How do you grip a protein surface that offers only a small greasy patch, with charges of both signs around it? That was the problem posed by this site on bacterial cytochrome c4. Alanine, isoleucine and valine side chains lay among acids and arginines on neighbouring helices, next to a short polar loop.

The target had this sequence: MSVRKAAAKLRIGTLGAAVLLGMSSVQALAAGDVQAGKAQSIVCSSCHGQDGASAIDPSYPQLAGQNERYLARQLKMFQSGERDVALMTAQLIGKSNQDLDDLAAYYASLPAKAAKATGSDTEIALAQRIYKGGIAEKGVAACSSCHGPNGAGNAQAGFPRVSGQSSAYTAAQLIAYREGNRKSDEVFGGMMRGVSKGLSDREIVALSDYISGLN

We began with this helical minibinder of 90 residues: MSKEKEKRYDKALDLFISLLEANGLPSDDRVLMALIAKEFIRALAEATDEEEKKELKEAFKEVMEAYAKGNEEMEKALKKIVKEIEKKFK

Here is the predicted structure of the unmutated complex.
């Protein structure tokens, strides 16, 4: 009973303002078919939301506006088990590479949403300093060097969008990278483990909150 | 938040995270619990009404108990930790 009242008082729906983007995106190198992906997305939307941005559980990521090449790669890694998340692997059984490319194209075409950071000015400043400048003495590289100053990622390089992502999901991934539990990172030489290994719990909490509010 | 309220928030959040570490809780549980707890801690730091504070403290306890449900070691640790945090917001 009090849990539901707590949820209401915490405004669990700390929804960021929706970013309304025109249809001016450049799609010259997309491998997938957006309409075919939309047709296949019905099952996915039961967890990730109809708009790809309103997942039913805060531990499930926003897919809307994610970089298409990154998303296609992750779907294939889930399907193969290289990224070991049994729930996602099960959802992708029997899908062809083209099906996965189509799903990636569809979700990449949807507008991303941002939340609102809820930390103190000190907490936000800490996260911003790390995001933009890293922590050289701890071997933590600046997040912005790969993910961009606004967290949009790099579609050409395949670096994912992180801006607007659920703080719970971001935190879980940073912990998994730091602890070596996201094994698929080894395909890229442990890049994210290397970046995140020096992060403390406090820094991960601050970054996850800050990143959810980037736009 | 005022600077005074932000200092209370920051100190309480730092204490919460430190107590989770001191009790040896798993790292992913520590960080996820901290993300949940920070919302209650922020609300407690901003609350000026004693009835609101009482409701927030009860909700904080219940949410942490729900998170730890089925894990006796975590339940015992969280009961102590939540009590220590509540003392910061008399």
């Amino acid at each position: 009973m009090s849990v539901r009242k707590a949820a209401a008082k915490l405004r669990i729906g700390t929804l960021g303002a929706a970013v309304l983007l025109g249809m001016s995106s450049v799609q010259a190198l997309a491998a997938g078919d957006v309409q075919a992906g939309k047709a296949q997305s019905i099952v996915c939307s039961s967890c990730h939301g109809q708009d790809g941005a309103s997942a039913i559980d805060p531990s499930y990521p926003q897919l809307a506006g994610q970089n298409e090449r990154y998303l296609a790669r992750q779907l294939k890694m889930f399907q193969s088990g290289e990224r070991d998340v049994a729930l996602m692997t099960a959802q992708l059984i029997g899908k062809s590479n083209q099906d996965l490319d189509d799903l990636a194209a569809y979700y990449a075409s949807l507008p991303a949403k941002a939340a609102k950071a809820t930390g103190s000015d000190t907490e936000i400043a800490l996260a911003q300093r790390i995001y933009k400048g890293g922590i050289a003495e701890k071997g933590v590289a600046a997040c912005s060097s790969c993910h961009g100053p606004n967290g949009a990622g790099n579609a050409q390089a395949g670096f994912p969008r992180v801006s607007g992502q659920s703080s719970a999901y971001t935190a879980a991934q940073l912990i998994a990278y730091r602890e070596g539990n996201r094994k698929s990172d080894e395909v890229f030489g442990g890049m994210m483990r290397g970046v995140s290994k020096g992060l403390s719990d406090r820094e991960i909490v601050a970054l996850s909150d800050y990143i959810s509010g980037l736009n | 938040m005022s600077k005074e309220k932000e200092k209370r928030y920051d100190k309480a959040l730092d204490l919460f995270i430190s107590l989770l570490e001191a009790n040896g809780l798993p790292s992913d549980d520590r960080v996820l619990m901290a993300l949940i707890a920070k919302e209650f801690i922020r609300a407690l730091a901003e609350a000026t009404d004693e009835e609101e504070k009482k409701e927030l403290k009860e909700a904080f306890k219940e949410v942490m108990e729900a998170y730890a449900k089925g894990n006796e070691e975590m339940e015992k640790a969280l009961k102590k930790i939540v009590k220590e945090i509540e003392k910061k917001f008399k």

All the structures, and the effect of every mutation, were inferred by computation rather than measured. Each trial was built on the best design so far, which I'll call the reference, and compared with it. Mutations were always in the binder, and residues numbered above 100 always belong to the target.

Trial 1 put lysine in place of Glu6 and arginine in place of Glu62. Glu6, on the binder's first helix, lay against the target's Ser120 and Asp121, hydrogen bonding to the aspartate's backbone despite their like charges. Glu62, on the third helix, had no lasting contact. The pair was predicted to disfavor binding strongly. Lys6 formed a salt bridge with Asp121 but gave up the packing and the backbone bond. Perhaps close fit mattered more than opposite charge, though Arg62 may have contributed.

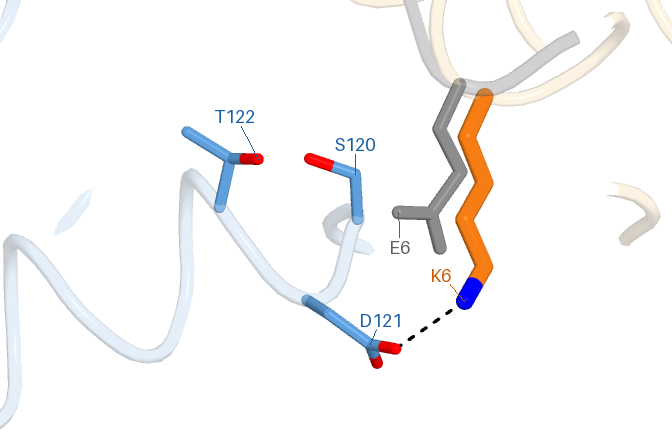
Lysine in place of Glu6 beside target Ser120, Asp121 and Thr122, with the old side chain gray, the new one orange and the target's residues blue. In every panel, a dashed line is a polar contact in that particular model; the discussion ignores those that don't recur across predictions.

Trial 2 put histidine in place of Ser27, a second-helix residue that hydrogen bonded to the target's Glu179. This weakened the predicted affinity. The histidine rested against Glu179 without the hydrogen bond, which suggests that the small hydroxyl was better placed to meet the carboxylate.

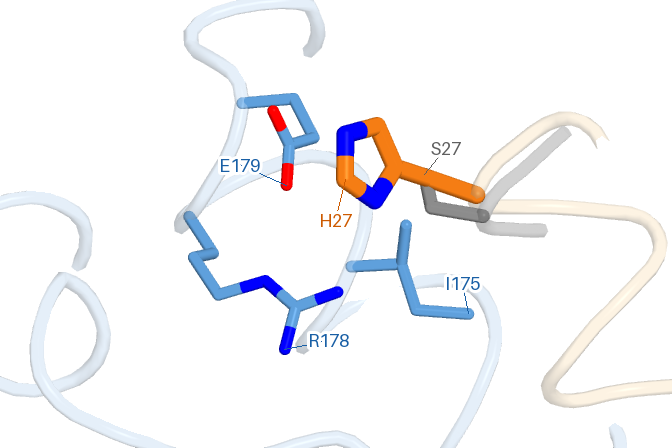
Histidine in place of Ser27, with target Ile175, Arg178 and Glu179.

Trial 3 changed the same partner of Glu179, with glutamine in place of Ser27, and added glutamine in place of Leu56, away from the interface on the third helix. The prediction was weaker binding. Like histidine, Gln27 touched Glu179 without bonding to it. Losing a leucine might also have loosened the binder's own fold.

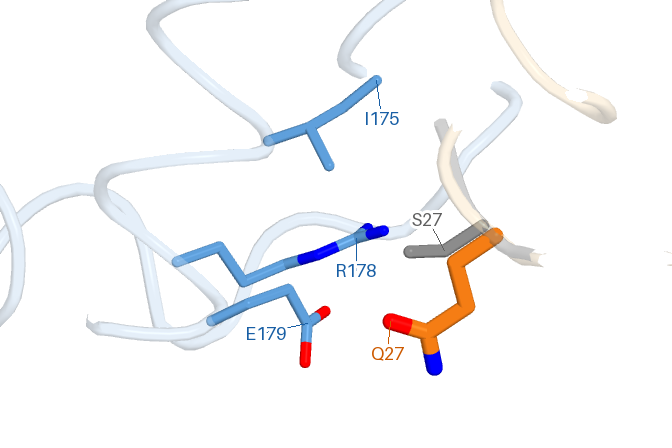
Glutamine in place of Ser27, with target Ile175, Arg178 and Glu179.

Trial 4 combined histidine in place of Asp10 with lysine in place of Arg30. On the first helix, Asp10 hydrogen bonded to the target's Ser120 and paired with Arg202. On the second, Arg30 paired with Asp201, close to the like charge of Arg178. With both mutations applied, the hold on the target was expected to weaken sharply. No reliable bound arrangement emerged, so there were no new contacts to read. Taking an acid away from Arg202 is a plausible cause, but the shorter lysine could share the blame.

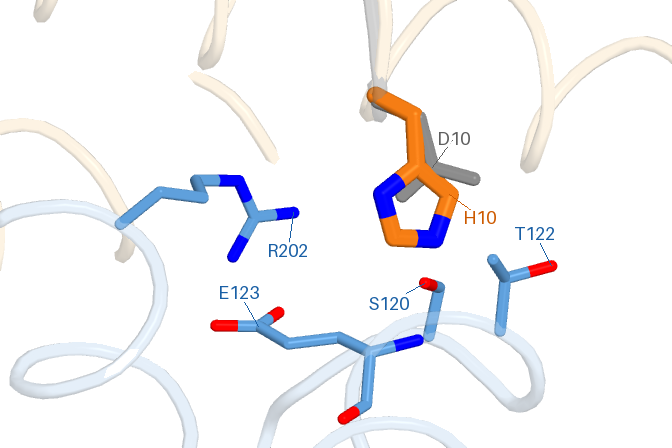
Histidine in place of Asp10, with the variant laid onto the earlier design's pose beside target Ser120, Thr122, Glu123 and Arg202.

Trial 5 put asparagine in place of Leu35, which reached from the second helix to the target's Ser167 and Val205. Here, modelled binding suffered badly. Asn35 only grazed those residues and their neighbours, and the binder's Glu39 lost its hydrogen bond to Thr118. A short polar amide was probably a poor cover for the valine's nonpolar surface.

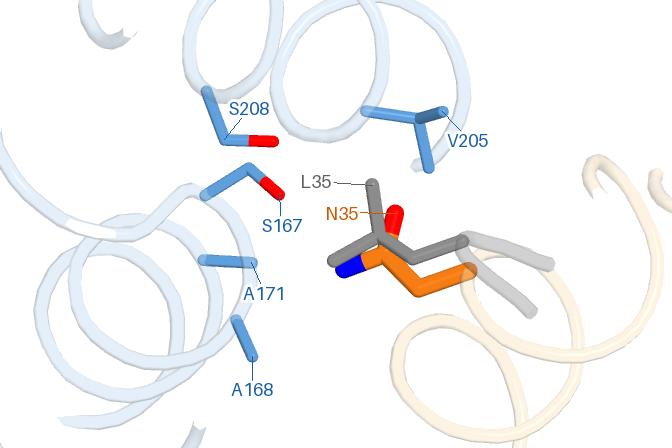
Asparagine in place of Leu35, with target Ser167, Ala168, Ala171, Val205 and Ser208.

Trial 6 put alanine in place of Val63, a third-helix residue with no regular partner on the target. The computed call was essentially no change, and the starting design remained the reference. Ala63 found no partner either, so trimming this side chain apparently mattered little.

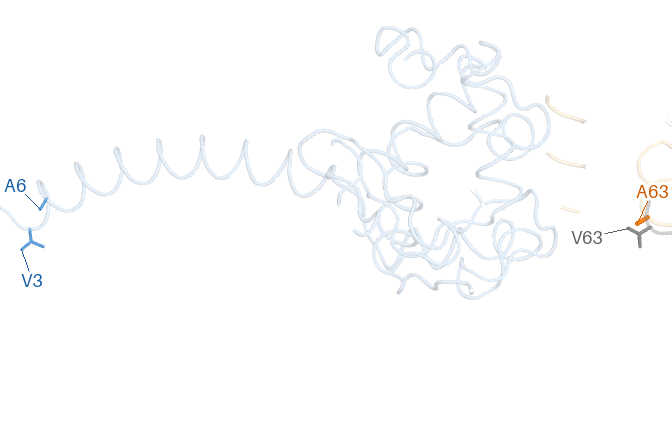
Alanine in place of the binder's Val63, with target Val3 and Ala6.

Trial 7 brought glutamate in place of Ala22, on the first helix, and glutamine in place of Ala59, on the third. Neither alanine touched the target consistently. Together, the mutations were predicted to favor binding, and both entered the reference. The new side chains also stayed clear of the interface, so the contacts don't explain the gain.

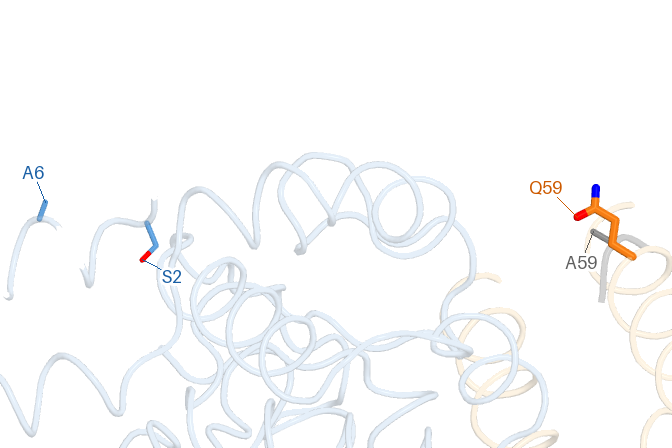
Glutamine in place of the binder's Ala59, with target Ser2 and Ala6.

Trial 8 put tyrosine in place of Asp28, on the second helix, which in this reference just brushed the target's Ile175. That left predicted affinity about as it was, and the reference stood. The ring settled against Ala172, while Glu39 lost its hydrogen bond to Thr118. One change may have offset the other.

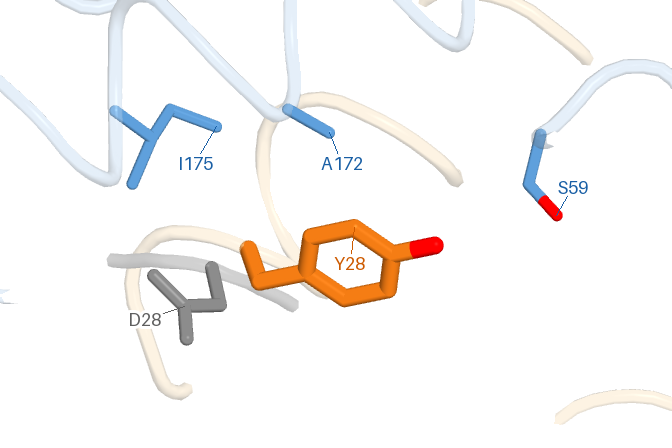
Tyrosine in place of Asp28, with target Ser59, Ala172 and Ile175.

Trial 9 paired aspartate in place of Glu6 with glutamate in place of Val31. Glu6 still met the target's Ser120 and Asp121, while Val31, on the second helix, nestled against Ile175 and Asp201. The expectation was much weaker binding. The binder could not be placed with confidence. I suspect that forcing a carboxylate between an isoleucine and another acid was costly, although shortening residue 6 may also have hurt.

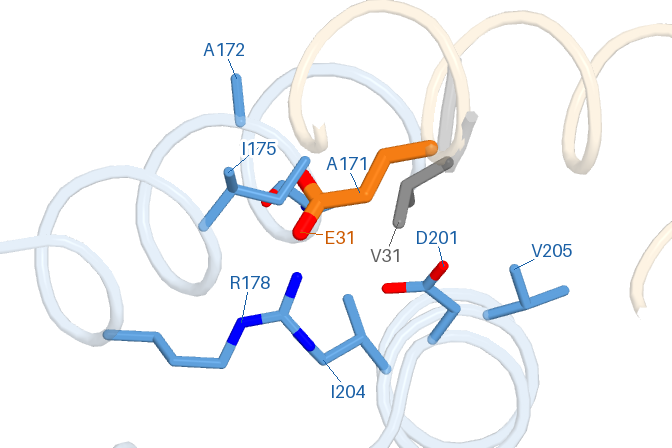
Glutamate in place of Val31, with the variant laid onto the earlier design's pose near target Ile175, Arg178, Asp201 and Val205.

Trial 10 put serine in place of Asp10, the partner of the target's Ser120, and glutamate in place of Lys38, which bridged from the second helix to Glu123 and Asp209. With these applied, the interaction was predicted to weaken greatly. Again, the complex had no dependable geometry. Reversing the lysine's charge would set an acid among acids, a likely source of repulsion, but its effect can't be separated from the serine's.

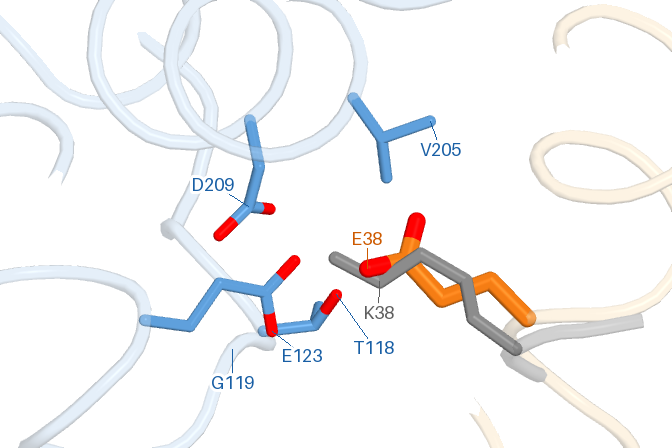
Glutamate in place of Lys38, with the variant laid onto the earlier design's pose near target Thr118, Glu123, Val205 and Asp209.

Trial 11 put glutamine in place of Leu32, a second-helix residue that scarcely reached the target's Ala168. On this occasion, modelled binding improved, and Gln32 joined the reference. It packed against Ala168 and hydrogen bonded to its backbone. An alanine leaves the main chain fairly accessible, and the amide seems to have used a polar handle that leucine could not.

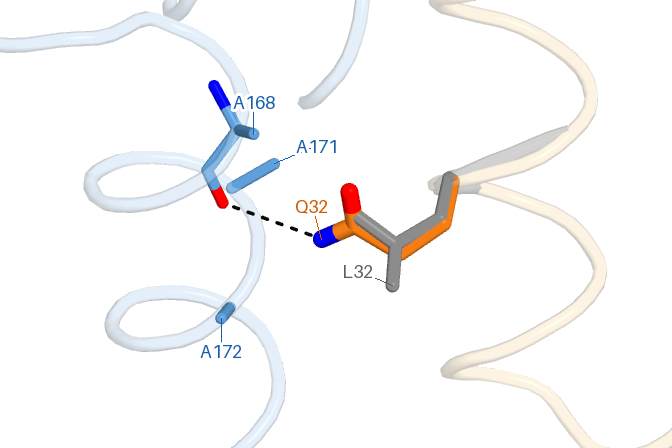
Glutamine in place of Leu32, with the old binder laid onto the new pose beside target Ala168, Ala171 and Ala172.

Trial 12 put leucine back in place of Gln32, the new partner of Ala168, along with phenylalanine in place of Gln59, which lay outside the interface. The predicted verdict was a loss. Leu32 again only skimmed Ala168, and Phe59 made no lasting contact. The binder's Asp28 now leaned on Ile175, apparently without making up the difference. Losing the backbone bond would fit the previous trial, though the phenylalanine may have played a part.

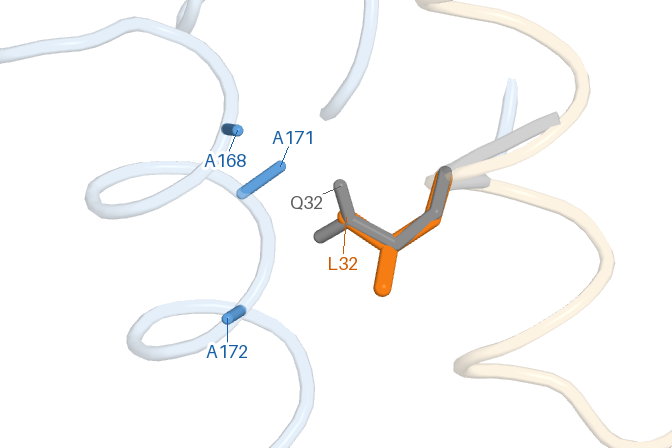
Leucine in place of Gln32, with target Ala168, Ala171 and Ala172.

Trial 13 introduced tryptophan in place of Leu35, over the target's Ser167 and Val205, and isoleucine in place of Glu62, which had no target partner. The combination heavily disfavored computed binding. Trp35 kept the leucine's partners and reached Asp209, while Ile62 stayed out of contact. However, Gln32 lost its hold on Ala168, and the binder's Met1 left Ser120. The bulky ring may have propped the surfaces apart.

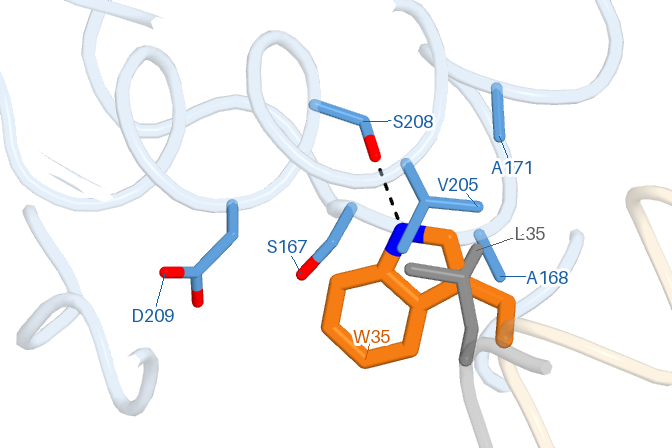
Tryptophan in place of Leu35, with target Ser167, Ala168, Val205 and Asp209.

Trial 14 put arginine in place of Val31, against the target's Ile175 and Asp201, and tryptophan in place of Val63, off the interface. Predicted affinity fell steeply, and no trustworthy placement of the binder was found. Arginine might in principle pair with Asp201, but both charges had now fared badly at position 31. That points toward a compact nonpolar side chain, with the caution that each trial carried a second mutation.

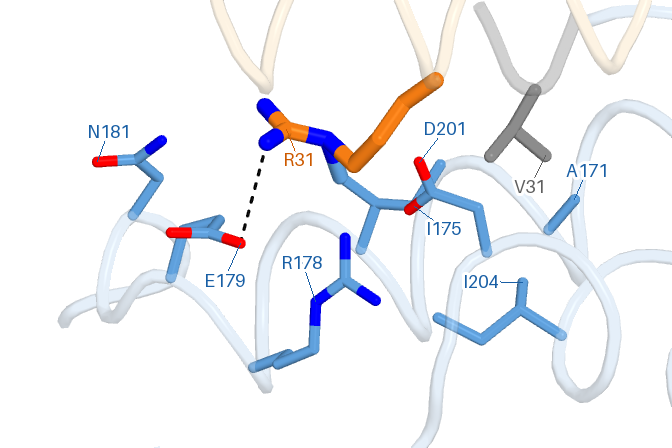
Arginine in place of Val31, with target Ile175, Arg178, Glu179 and Asp201.

Trial 15 combined histidine in place of Tyr9 with tyrosine in place of Gln59. Tyr9, on the first helix, lay across the target's Ser120 and Glu123 and hydrogen bonded to the glutamate, whereas Gln59 had no such partners. The forecast was far weaker binding. His9 hardly met Ser120, and Tyr59 stayed off the target. Although Lys38 gained packing against Glu123 and Asp209, Glu6 lost its backbone bond to Asp121, Met1 left Ser120, and Leu35 left Ser167. Histidine was probably too short to stand in for the phenol, which may have steadied the surrounding contacts.

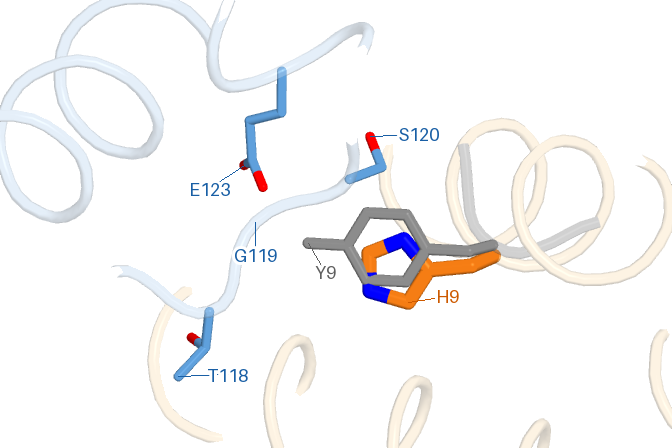
Histidine in place of Tyr9, with target Thr118, Gly119, Ser120 and Glu123.

Trial 16 put arginine in place of Glu39 and glycine in place of Ala66. Glu39, on the second helix, touched and hydrogen bonded to the target's Thr118, while Ala66 sat apart on the third. Binding was expected to persist about unchanged, and neither mutation was kept. Neither new residue held on to the target, though Tyr9 gained contact with Gly119. The glutamate's bond therefore looked dispensable.

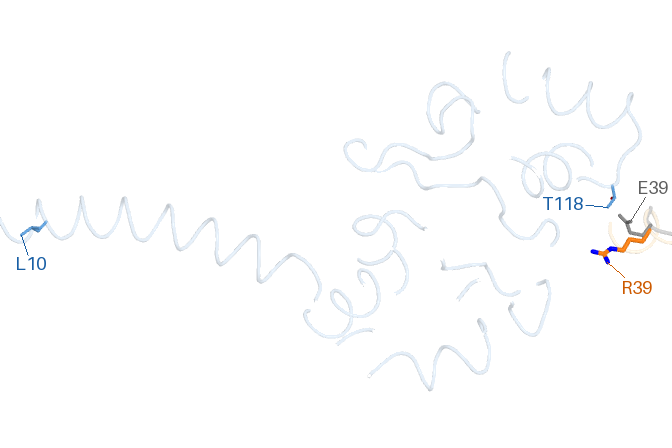
Arginine in place of Glu39, with target Leu10 and Thr118.

Trial 17 put asparagine in place of Glu6 and tyrosine in place of Asp28. Glu6 lay against the target's Ser120 and bonded to the backbone of the like-charged Asp121, while Asp28 lightly brushed Ala172 and Ile175. For this pair, predicted binding improved, and both were carried forward. Asn6 preserved the packing and backbone bond and added a hydrogen bond to the Asp121 side chain. Tyr28 rested on Ala172, and new hydrogen bonds linked Asp10 to Thr122 and Lys38 to Thr118. The neutral amide plausibly relieved repulsion while keeping the fit that lysine had lost. Tyrosine alone had made little difference, but on an earlier reference, so the credit stays with the pair.

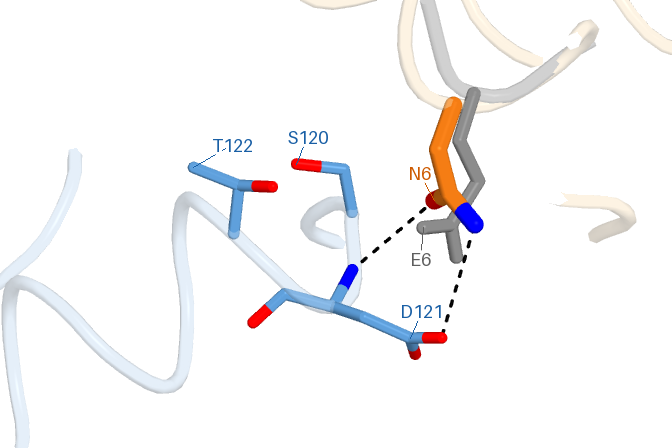
Asparagine in place of Glu6, with target Ser120, Asp121 and Thr122.

That gave the best design overall, carrying Asn6, Glu22, Tyr28, Gln32 and Gln59, and it was predicted to bind far better than the start.

Here was its sequence: MSKEKNKRYDKALDLFISLLEENGLPSYDRVQMALIAKEFIRALAEATDEEEKKELKEQFKEVMEAYAKGNEEMEKALKKIVKEIEKKFK

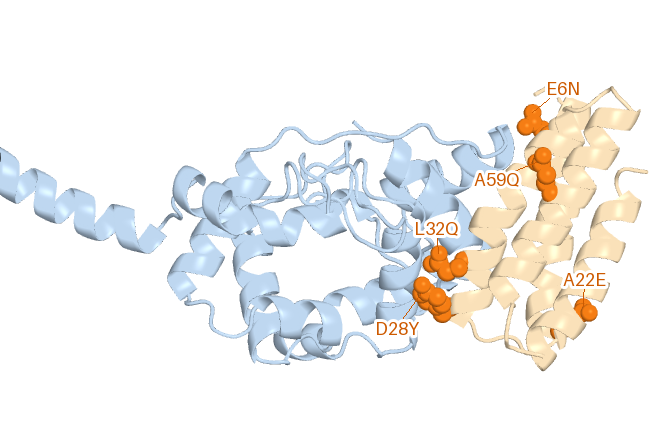
The whole final complex, with the target pale blue, the binder pale orange and the side chains that differ from the start as orange spheres.

So what does this target want from a binder? At the greasy patch, the predictions favored nonpolar side chains of moderate size: valine at binder position 31 against Ile175, and leucine at 35 against Val205. Around it, the favored designs kept complementary charges, with Asp10 and Asp14 facing the target's Arg202, Arg30 facing Asp201, and Lys38 between Glu123 and Asp209. They also used neutral hydrogen bonding groups of suitable reach: Tyr9 for Glu123, Asn6 for Asp121, and Gln32 for the backbone of Ala168. Position 39 seemed forgiving, and the benefit of Glu22 with Gln59 remained unexplained.

Remembering that many mutations came in pairs, the predictions argued against a charge at 31, a short polar or very bulky residue at 35, an acid at 38, and losing the acid at 10. They also discouraged trading a well-placed hydrogen bond at 6, 9 or 27 for mere contact or opposite charge.